# Shaping a nanobody interface against MraZ

The target is the transcriptional regulator MraZ from Deferribacterales: MKITSSFKGKSVHTINESGRISIPAKFRDVLKTKYNEDSLVLVNLGKYLAAYPVKEWEKVESKFEENPPKNKQAAKLMRKLFSTAEDCSLDRLGRILIPPHLRNGVGLNGECVIVGMMNKIEIWPKDVWESEVEDTDMSTLMEEINDIYPEITL

The starting binder is a nanobody (VHH) of 123 residues: QVQLVESGGGLVQPGGSLRLSCAASGFRLRFYGMTWVRQAPGKGPEWIATIYSGGLTVYDDSTKGRFTISRDNAKNTLYLQMTSLKPEDTALYYCAKGARPGFLEFGIDIDYRGPGTQVTVSS

A model of the two together, with the target as the first chain:
């Protein structure tokens, strides 16, 4: 029996010279069993790439369709997100090719952190992950989470 | 208590540069979209730039390549680097915090703003 679950946990991977990076086997299992997909939509979120199952990206698209941009800020965000979004298929070795504009857009070269975030995967340059995430201890993060999501108790 | 305090404004000649700072307290900048807005006398507020929680930035066309929004999450401080300043840039500049954390709120509803810092571009 396989357990259908969300994307969770992290691992360190290296992007090779051609721009390919291995997707963790456990994440490929989620993509196959929960979504029945073999592709990810990669999106530049500034300091990292998000990689969505196609069905999850379609939910993001639906939100934009239901709430069309009402000001210049929202319109520019939409344009920036959709102009850089790319469908990236898994190859036979479980890797994706990250296009150069996405790699360069967030500074991916060498070591990357791949982390599961429930309904999506995040791909970070390792040094950015360490400075942005690992510099904050868990007790501090739990206090911040309680302020933002007071109904969540861990 | 949430607070935003801007600084770095002042009188500058055309062509000059300024860096505005917005020190945040009572919340962590890293979780929210943050925005710079300006308001000149007799005009409505003008959106300048937004930085989203993931670091993605968007700018109004009027500041085309002259202004850069950035932040330092460790110092909990937002910045606006302004260059090639023009008399038309004269305004009260203030920072504003988005109401909800996360990236999926594409239109940022503002829940707090600072008192602002005056920028005056004049010879």
């Amino acid at each position: 029996m396989k357990i259908t679950s969300s994307f969770k946990g992290k691992s360190v991977h290296t992007i090779n010279e051609s721009g390919r990076i291995s997707i963790p086997a456990k994440f490929r299992d989620v993509l196959k069993t929960k979504y029945n997909e073999d592709s990810l939509v990669l999106v530049n979120l500034g300091k990292y790439l998000a990689a969505y199952p196609v069905k999850e990206w379609e939910k993001v698209e639906s939100k934009f369709e239901e709430n069309p941009p009402k000001n210049k800020q929202a319109a520019k965000l939409m344009r920036k997100l959709f102009s850089t979004a790319e469908d990236c298929s898994l190859d036979r070795l479980g890797r994706i090719l990250i296009p150069p504009h996405l790699r360069n857009g967030v500074g991916l070269n060498g070591e990357c952190v791949i982390v599961g975030m429930m309904n999506k995967i995040e791909i970070w340059p390792k040094d950015v992950w360490e400075s942005e995430v690992e510099d904050t201890d868990m007790s501090t993060l739990m206090e911040e989470i309680n302020d933002i999501y007071p109904e969540i108790t861990l | 208590q949430v607070q935003l305090v801007e600084s770095g404004g002042g009188l500058v000649q055309p062509g000059g540069s300024l860096r505005l700072s917005c020190a945040a307290s009572g919340f962590r900048l890293r979780f929210y979209g943050m925005t710079w807005v300006r308001q000149a006398p007799g005009k409505g507020p003008e959106w300048i730039a937004t930085i989203y929680s993931g670091g993605l930035t968007v700018y109004d066309d009027s500041t085309k390549g002259r202004f850069t929004i950035s932040r330092d999450n460790a110092k909990n401080t937002l910045y606006l680097q302004m260059t090639s300043l023009k008399p038309e840039d004269t305004a009260l500049y203030y920072c504003a915090k988005g109401a909800r954390p996360g990236f999926l709120e594409f239109g940022i509803d503002i829940d707090y703003r600072g008192p602002g810092t005056q920028v005056t571009v004049s010879s």

Residues are numbered sequentially along each chain, not by an antibody scheme. All structures and changes in binding described here are computational predictions, not experimental observations.

The site on MraZ centres on a helix that presents charged Lys72, Lys76 and Lys80, polar Gln73, and hydrophobic Leu77 and Leu81. The nanobody meets it with CDR2 and nearby framework residues, its Asp60 and Asp61 forming salt bridges with target Lys72 and Lys76. CDR2 also lies along the target loop from Leu45 to Tyr48. CDR1 faces target Glu144 and Ile148, while CDR3 reaches a hydrophobic surface around target Leu45 and Phe64.

Each mutant is built from, and compared with, the current lead, which is initially the starting design. Mutated residues always belong to the nanobody.

## CDR1 and the Glu144 patch

R30Q+F31I+Y32F alters three neighbours. Arg30 hydrogen-bonds to the backbone of target Glu132, Phe31 rests against target Glu144 and Ile148, and Tyr32 grazes the same isoleucine. Judged against the current lead, the mutant's predicted hold is neither firmer nor looser, so it is not kept. Gln30 preserves the hydrogen bond, and Phe32 takes up the Ile148 contact that Ile31 gives away, so loss and gain may cancel.

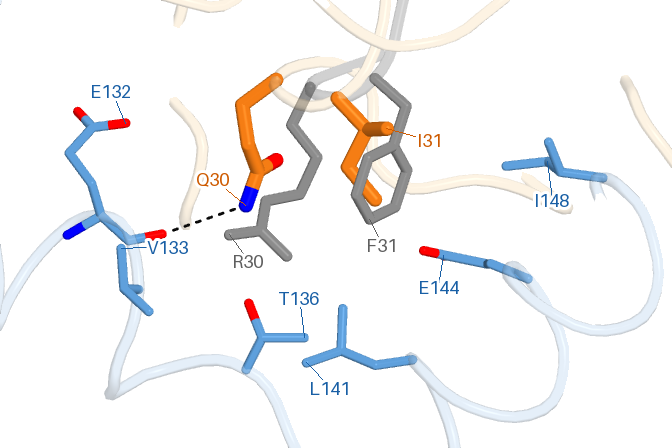
R30Q and F31I near target Glu132, Glu144 and Ile148, with old side chains in gray, new ones in orange and target residues in blue. In every panel, a dashed line is a polar contact in that particular model; the text counts only contacts that most of the models share.

## CDR2 and its neighbours along the Leu45 loop

G55W replaces a glycine that only brushes target Leu45, Gly46 and Lys47. The mutation is predicted to be neutral for binding, and the lead stands. The indole lies against target Gly46, Lys47 and Glu132, and binder Arg71 no longer sits near the like charge of Lys47. However, hydrogen bonds from binder Gly54 and Asn73 disappear, plausibly offsetting those gains.

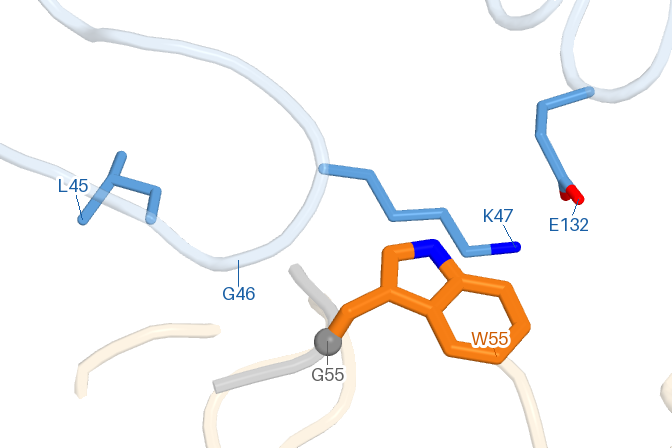
G55W beside target Leu45, Gly46, Lys47 and Glu132.

In Y52F+G54I+P101G, the original Tyr52 hydrogen-bonds to target Gln73 and touches Leu77, Gly54 pairs its backbone with that of target Lys47, and Pro101 sits on target Ile148. The complex is expected to form less readily. Both hydrogen bonds vanish, although Phe52 keeps the leucine contact and Ile54 reaches target Leu45. Gly101 makes no lasting contact, and binder Phe103 moves from target Leu45 to Phe64. The new packing may not repay the lost polar bonds, but no single mutation can be blamed.

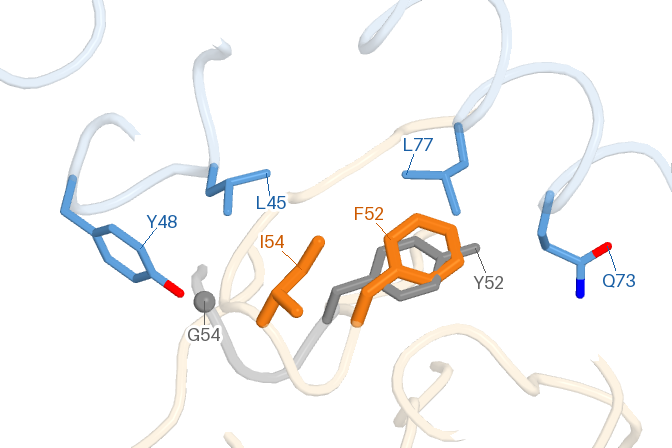
G54I and Y52F with target Leu45, Tyr48, Gln73 and Leu77.

L56T+P101G+F103L combines the same proline mutation with changes to two partners of target Leu45. Phe103 leans on that residue, while Leu56 bonds to its backbone and also contacts target Lys80 and Leu81. These mutations should make binding far weaker. No reliable bound arrangement emerges, so new contacts cannot be read; shrinking three nonpolar side chains probably removes too much buried surface.

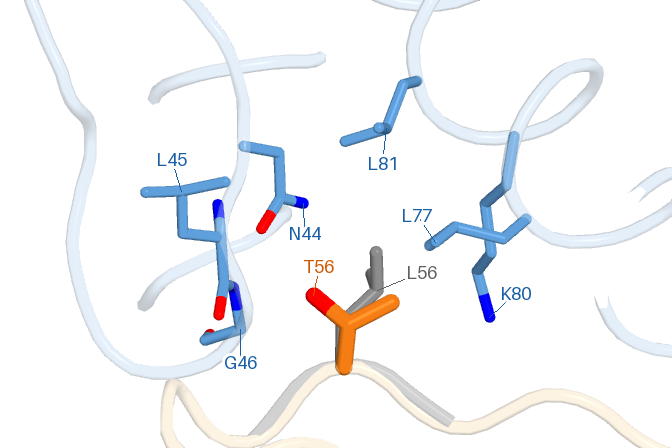
L56T, laid onto the earlier design's pose, among target Leu45, Leu77, Lys80 and Leu81.

G54L+L56I+T57I changes three residues whose backbones hydrogen-bond to target Lys47, Leu45 and Lys80, respectively. The mutant's modelled grip is looser than the current lead's. Leu54 meets target Tyr48 and Ile56 contacts target Leu45, Leu77 and Lys80, but only Ile57 retains its backbone bond. Bulkier or β-branched side chains may disturb the close fit of CDR2 to the target loop.

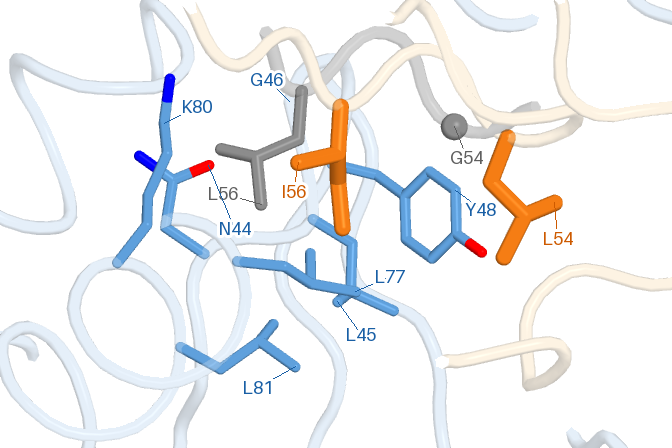
L56I and G54L near target Leu45, Tyr48, Leu77 and Lys80.

## The Phe64 surface and flanking contacts

R28H+F103W+F106I spans CDR1 and CDR3. Arg28 forms a salt bridge with target Glu144, Phe103 touches target Leu45, and Phe106 lies against target Phe64 and Leu77. The combination is predicted to be favorable for binding and becomes the current lead. His28 contacts target Thr140 and Glu144 without a salt bridge, Trp103 stays on Leu45, and Ile106 fits against target Phe64 and Ala74. A broader ring paired with a smaller aliphatic group may match this hydrophobic surface better, though the three contributions cannot be separated.

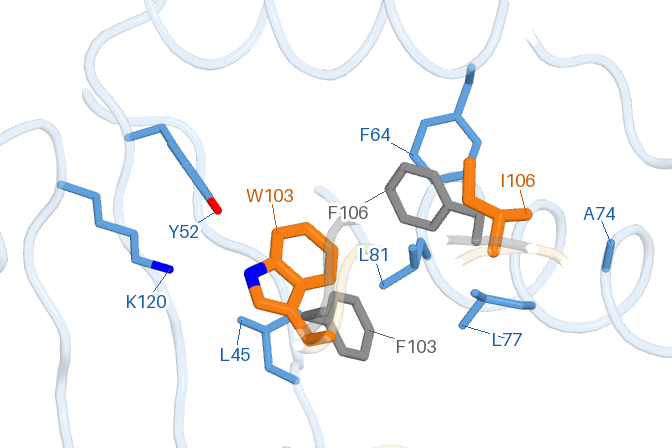
F106I and F103W with target Leu45, Phe64, Ala74 and Leu77.

R30H+Y52F+G107I replaces the hydrogen-bonding partners of target Glu132 and Gln73, Arg30 and Tyr52, along with a glycine that skims target Gln73 and Ala74. In the model, the complex forms far less readily, and the nanobody finds no dependable placement. Loss of the tyrosine hydroxyl and crowding by a branched, nonpolar residue at 107 are both possible causes.

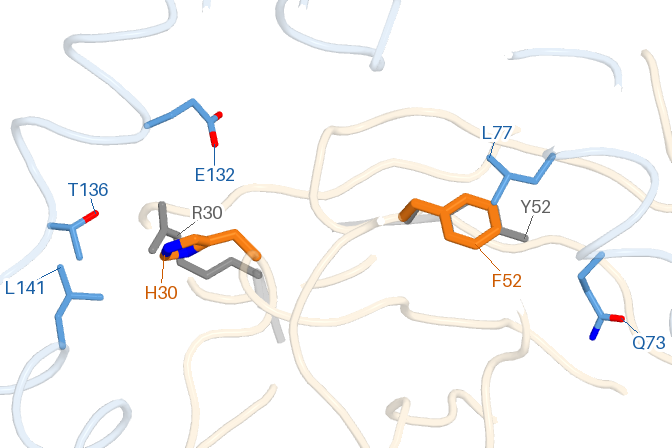
R30H and Y52F with target Gln73, Leu77 and Glu132.

## Around target Leu45, Leu77 and Leu81

L56I on its own changes the shape of a residue that, in the current lead, nestles among target Leu45, Lys80 and Leu81. The mutation is expected to make binding weaker. Yet Ile56 keeps all those partners and adds target Leu77 and a backbone bond to Leu45, while binder Thr50 gains a hydrogen bond to target Gln73. The contacts do not explain the result; branching next to the backbone may introduce strain.

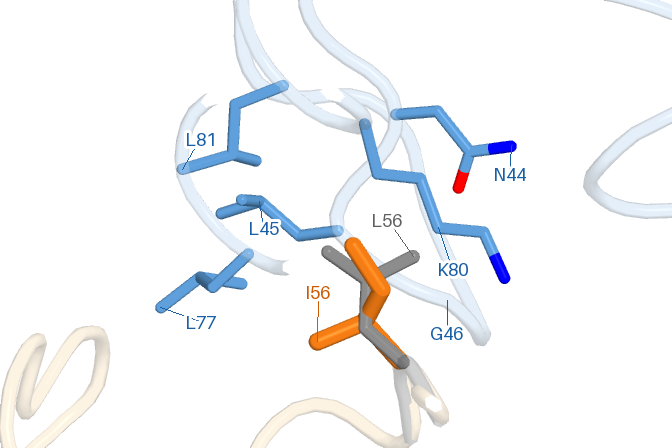
L56I among target Leu45, Leu77, Lys80 and Leu81.

G55L returns to the glycine lying lightly against target Leu45, Gly46 and Lys47. Compared with the current lead, its predicted hold is looser. Leu55 contacts target Lys47, and binder Asn73 loses its hydrogen bond to target Glu132. Tryptophan broke that bond too but covered more of the target, so a side chain here may carry a cost that only broad packing repays.

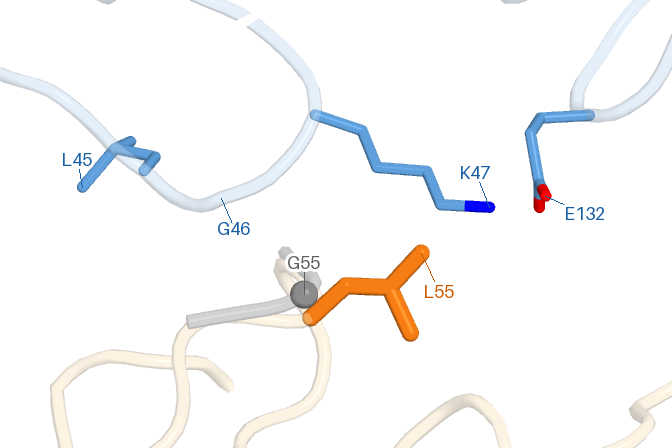
G55L beside target Leu45, Gly46, Lys47 and Glu132.

G54Y+P101Y+I106Y places tyrosine where Gly54 bonds to the backbone of target Lys47, Pro101 meets target Ile148, and Ile106 meets target Phe64 and Ala74. The set is computed to be strongly unfavorable for binding, with no trustworthy bound structure. Three large rings may be more than the interface can accommodate, although position 106 earlier held phenylalanine.

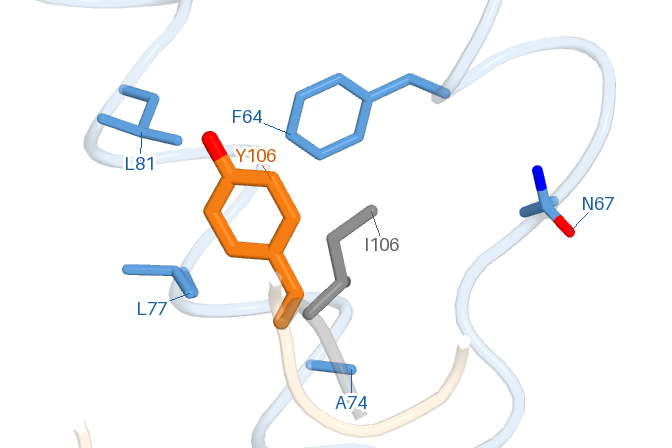
I106Y with target Phe64, Asn67, Ala74 and Leu77.

H28R+L56M+I108V affects His28 beside target Thr140 and Glu144, Leu56 among target Leu45, Lys80 and Leu81, and Ile108 against target Gln73. The complex is predicted to form less readily. Arg28 recovers its salt bridge, Met56 keeps leucine's partners and bonds to the Leu45 backbone, and Val108 scarcely reaches Gln73. The salt bridge is thus not enough to carry this mutant, and ordering a flexible methionine may be one cost.

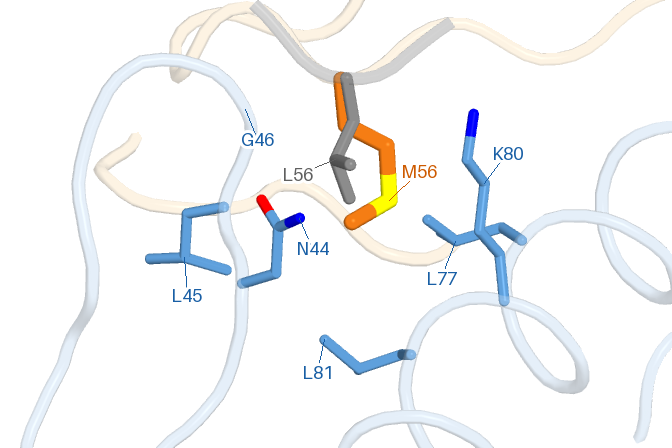
L56M among target Leu45, Lys80 and Leu81.

H28P+T50E+W103A changes the same histidine, together with Thr50, which abuts target Gln73, and Trp103, which covers target Leu45. These mutations should weaken binding. Pro28 contacts target Glu144 and Ile148 and Glu50 remains against Gln73, but Ala103 hardly reaches the target. Binder Arg30 and Tyr52 also lose their hydrogen bonds. A gap left by the indole and disruption around Gln73 could both contribute.

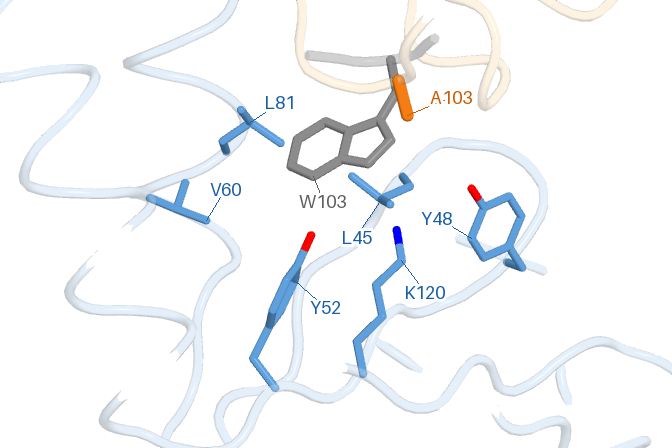
W103A near target Leu45, Tyr48 and Leu81.

R30M+Y52V+L56F exchanges the residues that hydrogen-bond to target Glu132 and Gln73, plus the leucine adjoining target Leu45, Lys80 and Leu81. The modelled hold is far looser than the current lead's, and no convincing complex is found. Valine cannot reproduce tyrosine's reach or hydroxyl, and a rigid ring may fit poorly at 56.

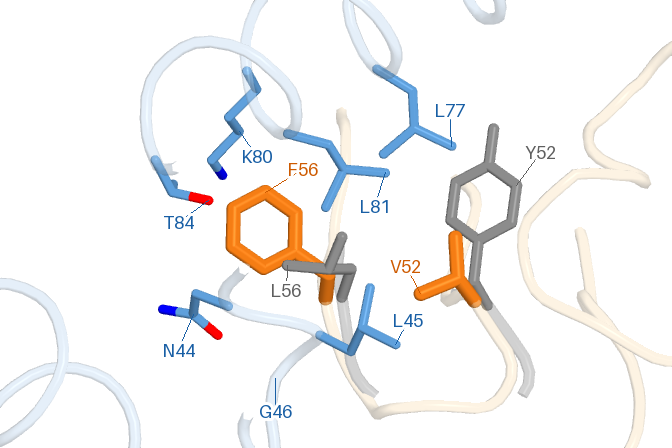
L56F and Y52V with target Leu45, Leu77, Lys80 and Leu81.

In Y32F+V58Y+W103L, the original Tyr32 lies at the fringe of target Glu144 and Ile148, Val58 presses on target Lys76, and Trp103 on target Leu45. The combination is predicted to be highly unfavorable, leaving the bound geometry unresolved. Since Y32F appeared in a neutral mutant, crowding at 58 and reduced coverage at 103 are the likelier causes.

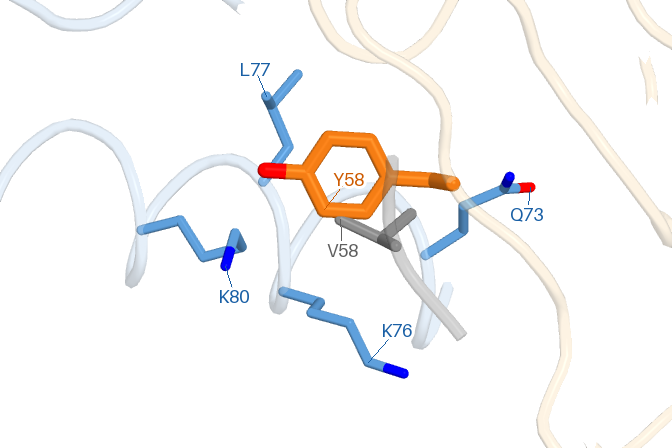
V58Y with target Gln73, Lys76, Leu77 and Lys80.

## The target's loops and central helix

F31Y+G54S+G107N involves all three CDRs. Phe31 rests on target Leu141 and Glu144, Gly54 bonds to the backbone of target Lys47, and Gly107 just reaches target Gln73 and Ala74. The complex is expected to form more readily, and this mutant becomes the current lead. Tyr31 hydrogen-bonds to Glu144, Ser54 to the backbone of target Leu45, and Asn107 to target Asn67 and the backbones of Pro68 and Lys70, although binder Arg30 loses its bond to target Glu132. Each new polar group finds a partner, which probably explains their joint benefit. The bulkier, more hydrophobic residues tried at 54 and 107 all belonged to mutants predicted to bind more weakly.

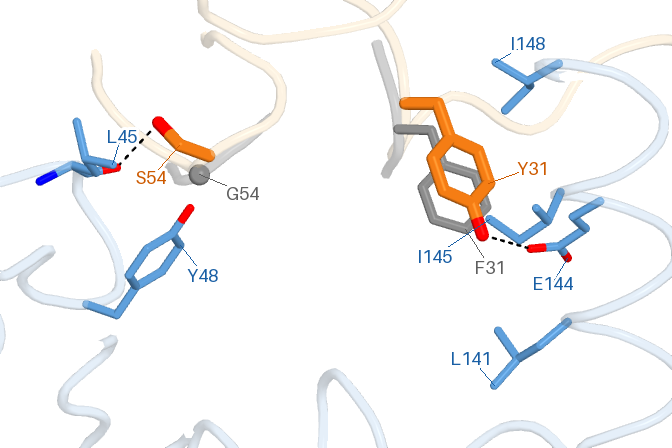
F31Y and G54S with target Leu45, Tyr48, Glu144 and Ile148.

S54D+V58Q+W103F changes Ser54 and Trp103, both engaged with target Leu45, and Val58, which lies on target Lys76 and Leu77. Binding should be far weaker, and the model settles on no reliable arrangement. Aspartate cannot donate a hydrogen bond as serine can, glutamine brings polarity to a nonpolar contact, and phenylalanine offers less surface; any of these may matter.

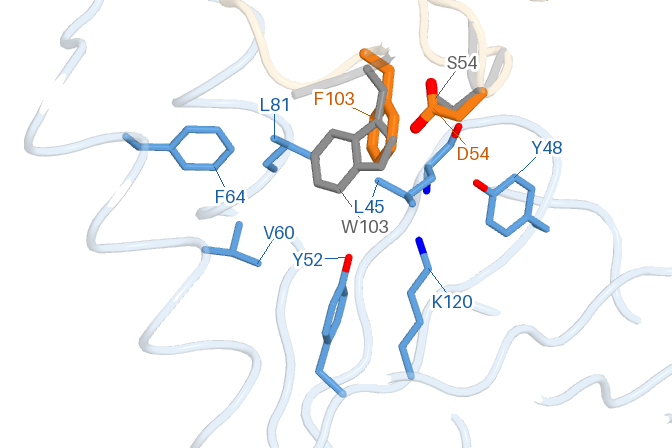
W103F and S54D, laid onto the earlier design's pose, near target Leu45, Tyr48, Phe64 and Leu81.

T57I alters a residue that bonds to target Lys80 through its backbone. The predicted hold is neither firmer nor looser, so threonine stays. Ile57 keeps the bond, suggesting that the side chain matters little. Binder Asn73 loses its hydrogen bond to target Glu132 at no apparent cost.

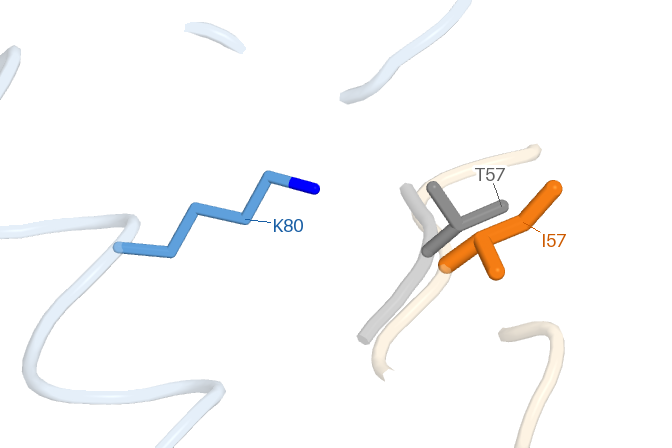
T57I beside target Lys80.

I108N replaces a hydrophobic side chain resting against target Gln73. The mutation is predicted to favor binding and is carried forward. Asn108 itself makes only glancing contact, but binder Asn107 gains backbone hydrogen bonds to target Asn71 and Gln73, and Trp103 reaches target Leu81. The benefit appears indirect, perhaps because CDR3 can settle closer to the target.

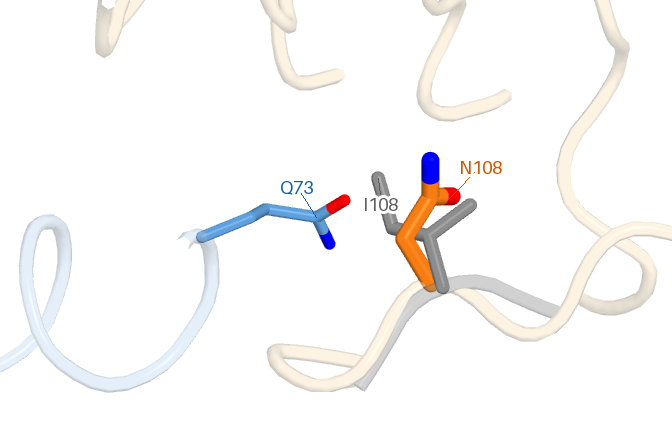
I108N beside target Gln73.

## The assembled interface

The best design carries R28H+F31Y+G54S+F103W+F106I+G107N+I108N: QVQLVESGGGLVQPGGSLRLSCAASGFHLRYYGMTWVRQAPGKGPEWIATIYSSGLTVYDDSTKGRFTISRDNAKNTLYLQMTSLKPEDTALYYCAKGARPGWLEINNDIDYRGPGTQVTVSS

It is predicted to bind far better than the starting nanobody, although confidence in its modelled interface is only moderate.

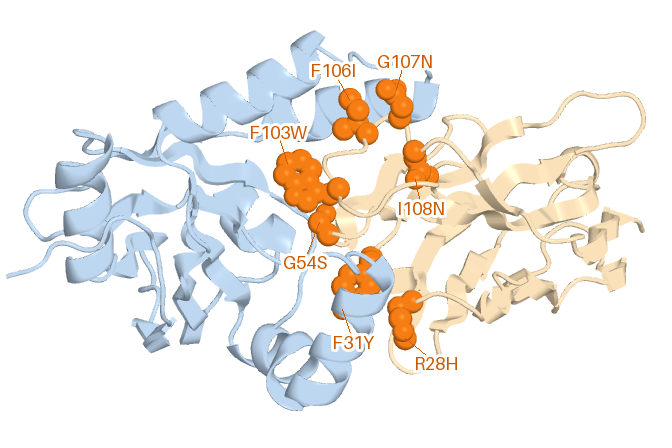
The final complex, with MraZ in pale blue, the nanobody in pale orange and side chains that differ from the start as orange spheres.

The predictions favor a hydrophobic centre, with binder Leu56, Val58, Trp103 and Ile106 together covering target Leu45, Phe64, Leu77 and Leu81. Around it they favor well-matched polar groups: Tyr31 for target Glu144, Thr50 and Tyr52 for target Gln73, and compact Ser54 and Asn107 for the backbones of the target's loops. Asparagine is preferred to isoleucine at 108. Framework Asp60 and Asp61 retain their salt bridges to the target's lysines, though neither was varied.

The predictions discourage replacing Leu56, even with its isomer, and placing leucine at 55. On the less direct evidence of combined mutations, they also discourage bulk or negative charge at 54, a smaller residue at 103, and the replacement of binder Tyr52, Val58 or Pro101.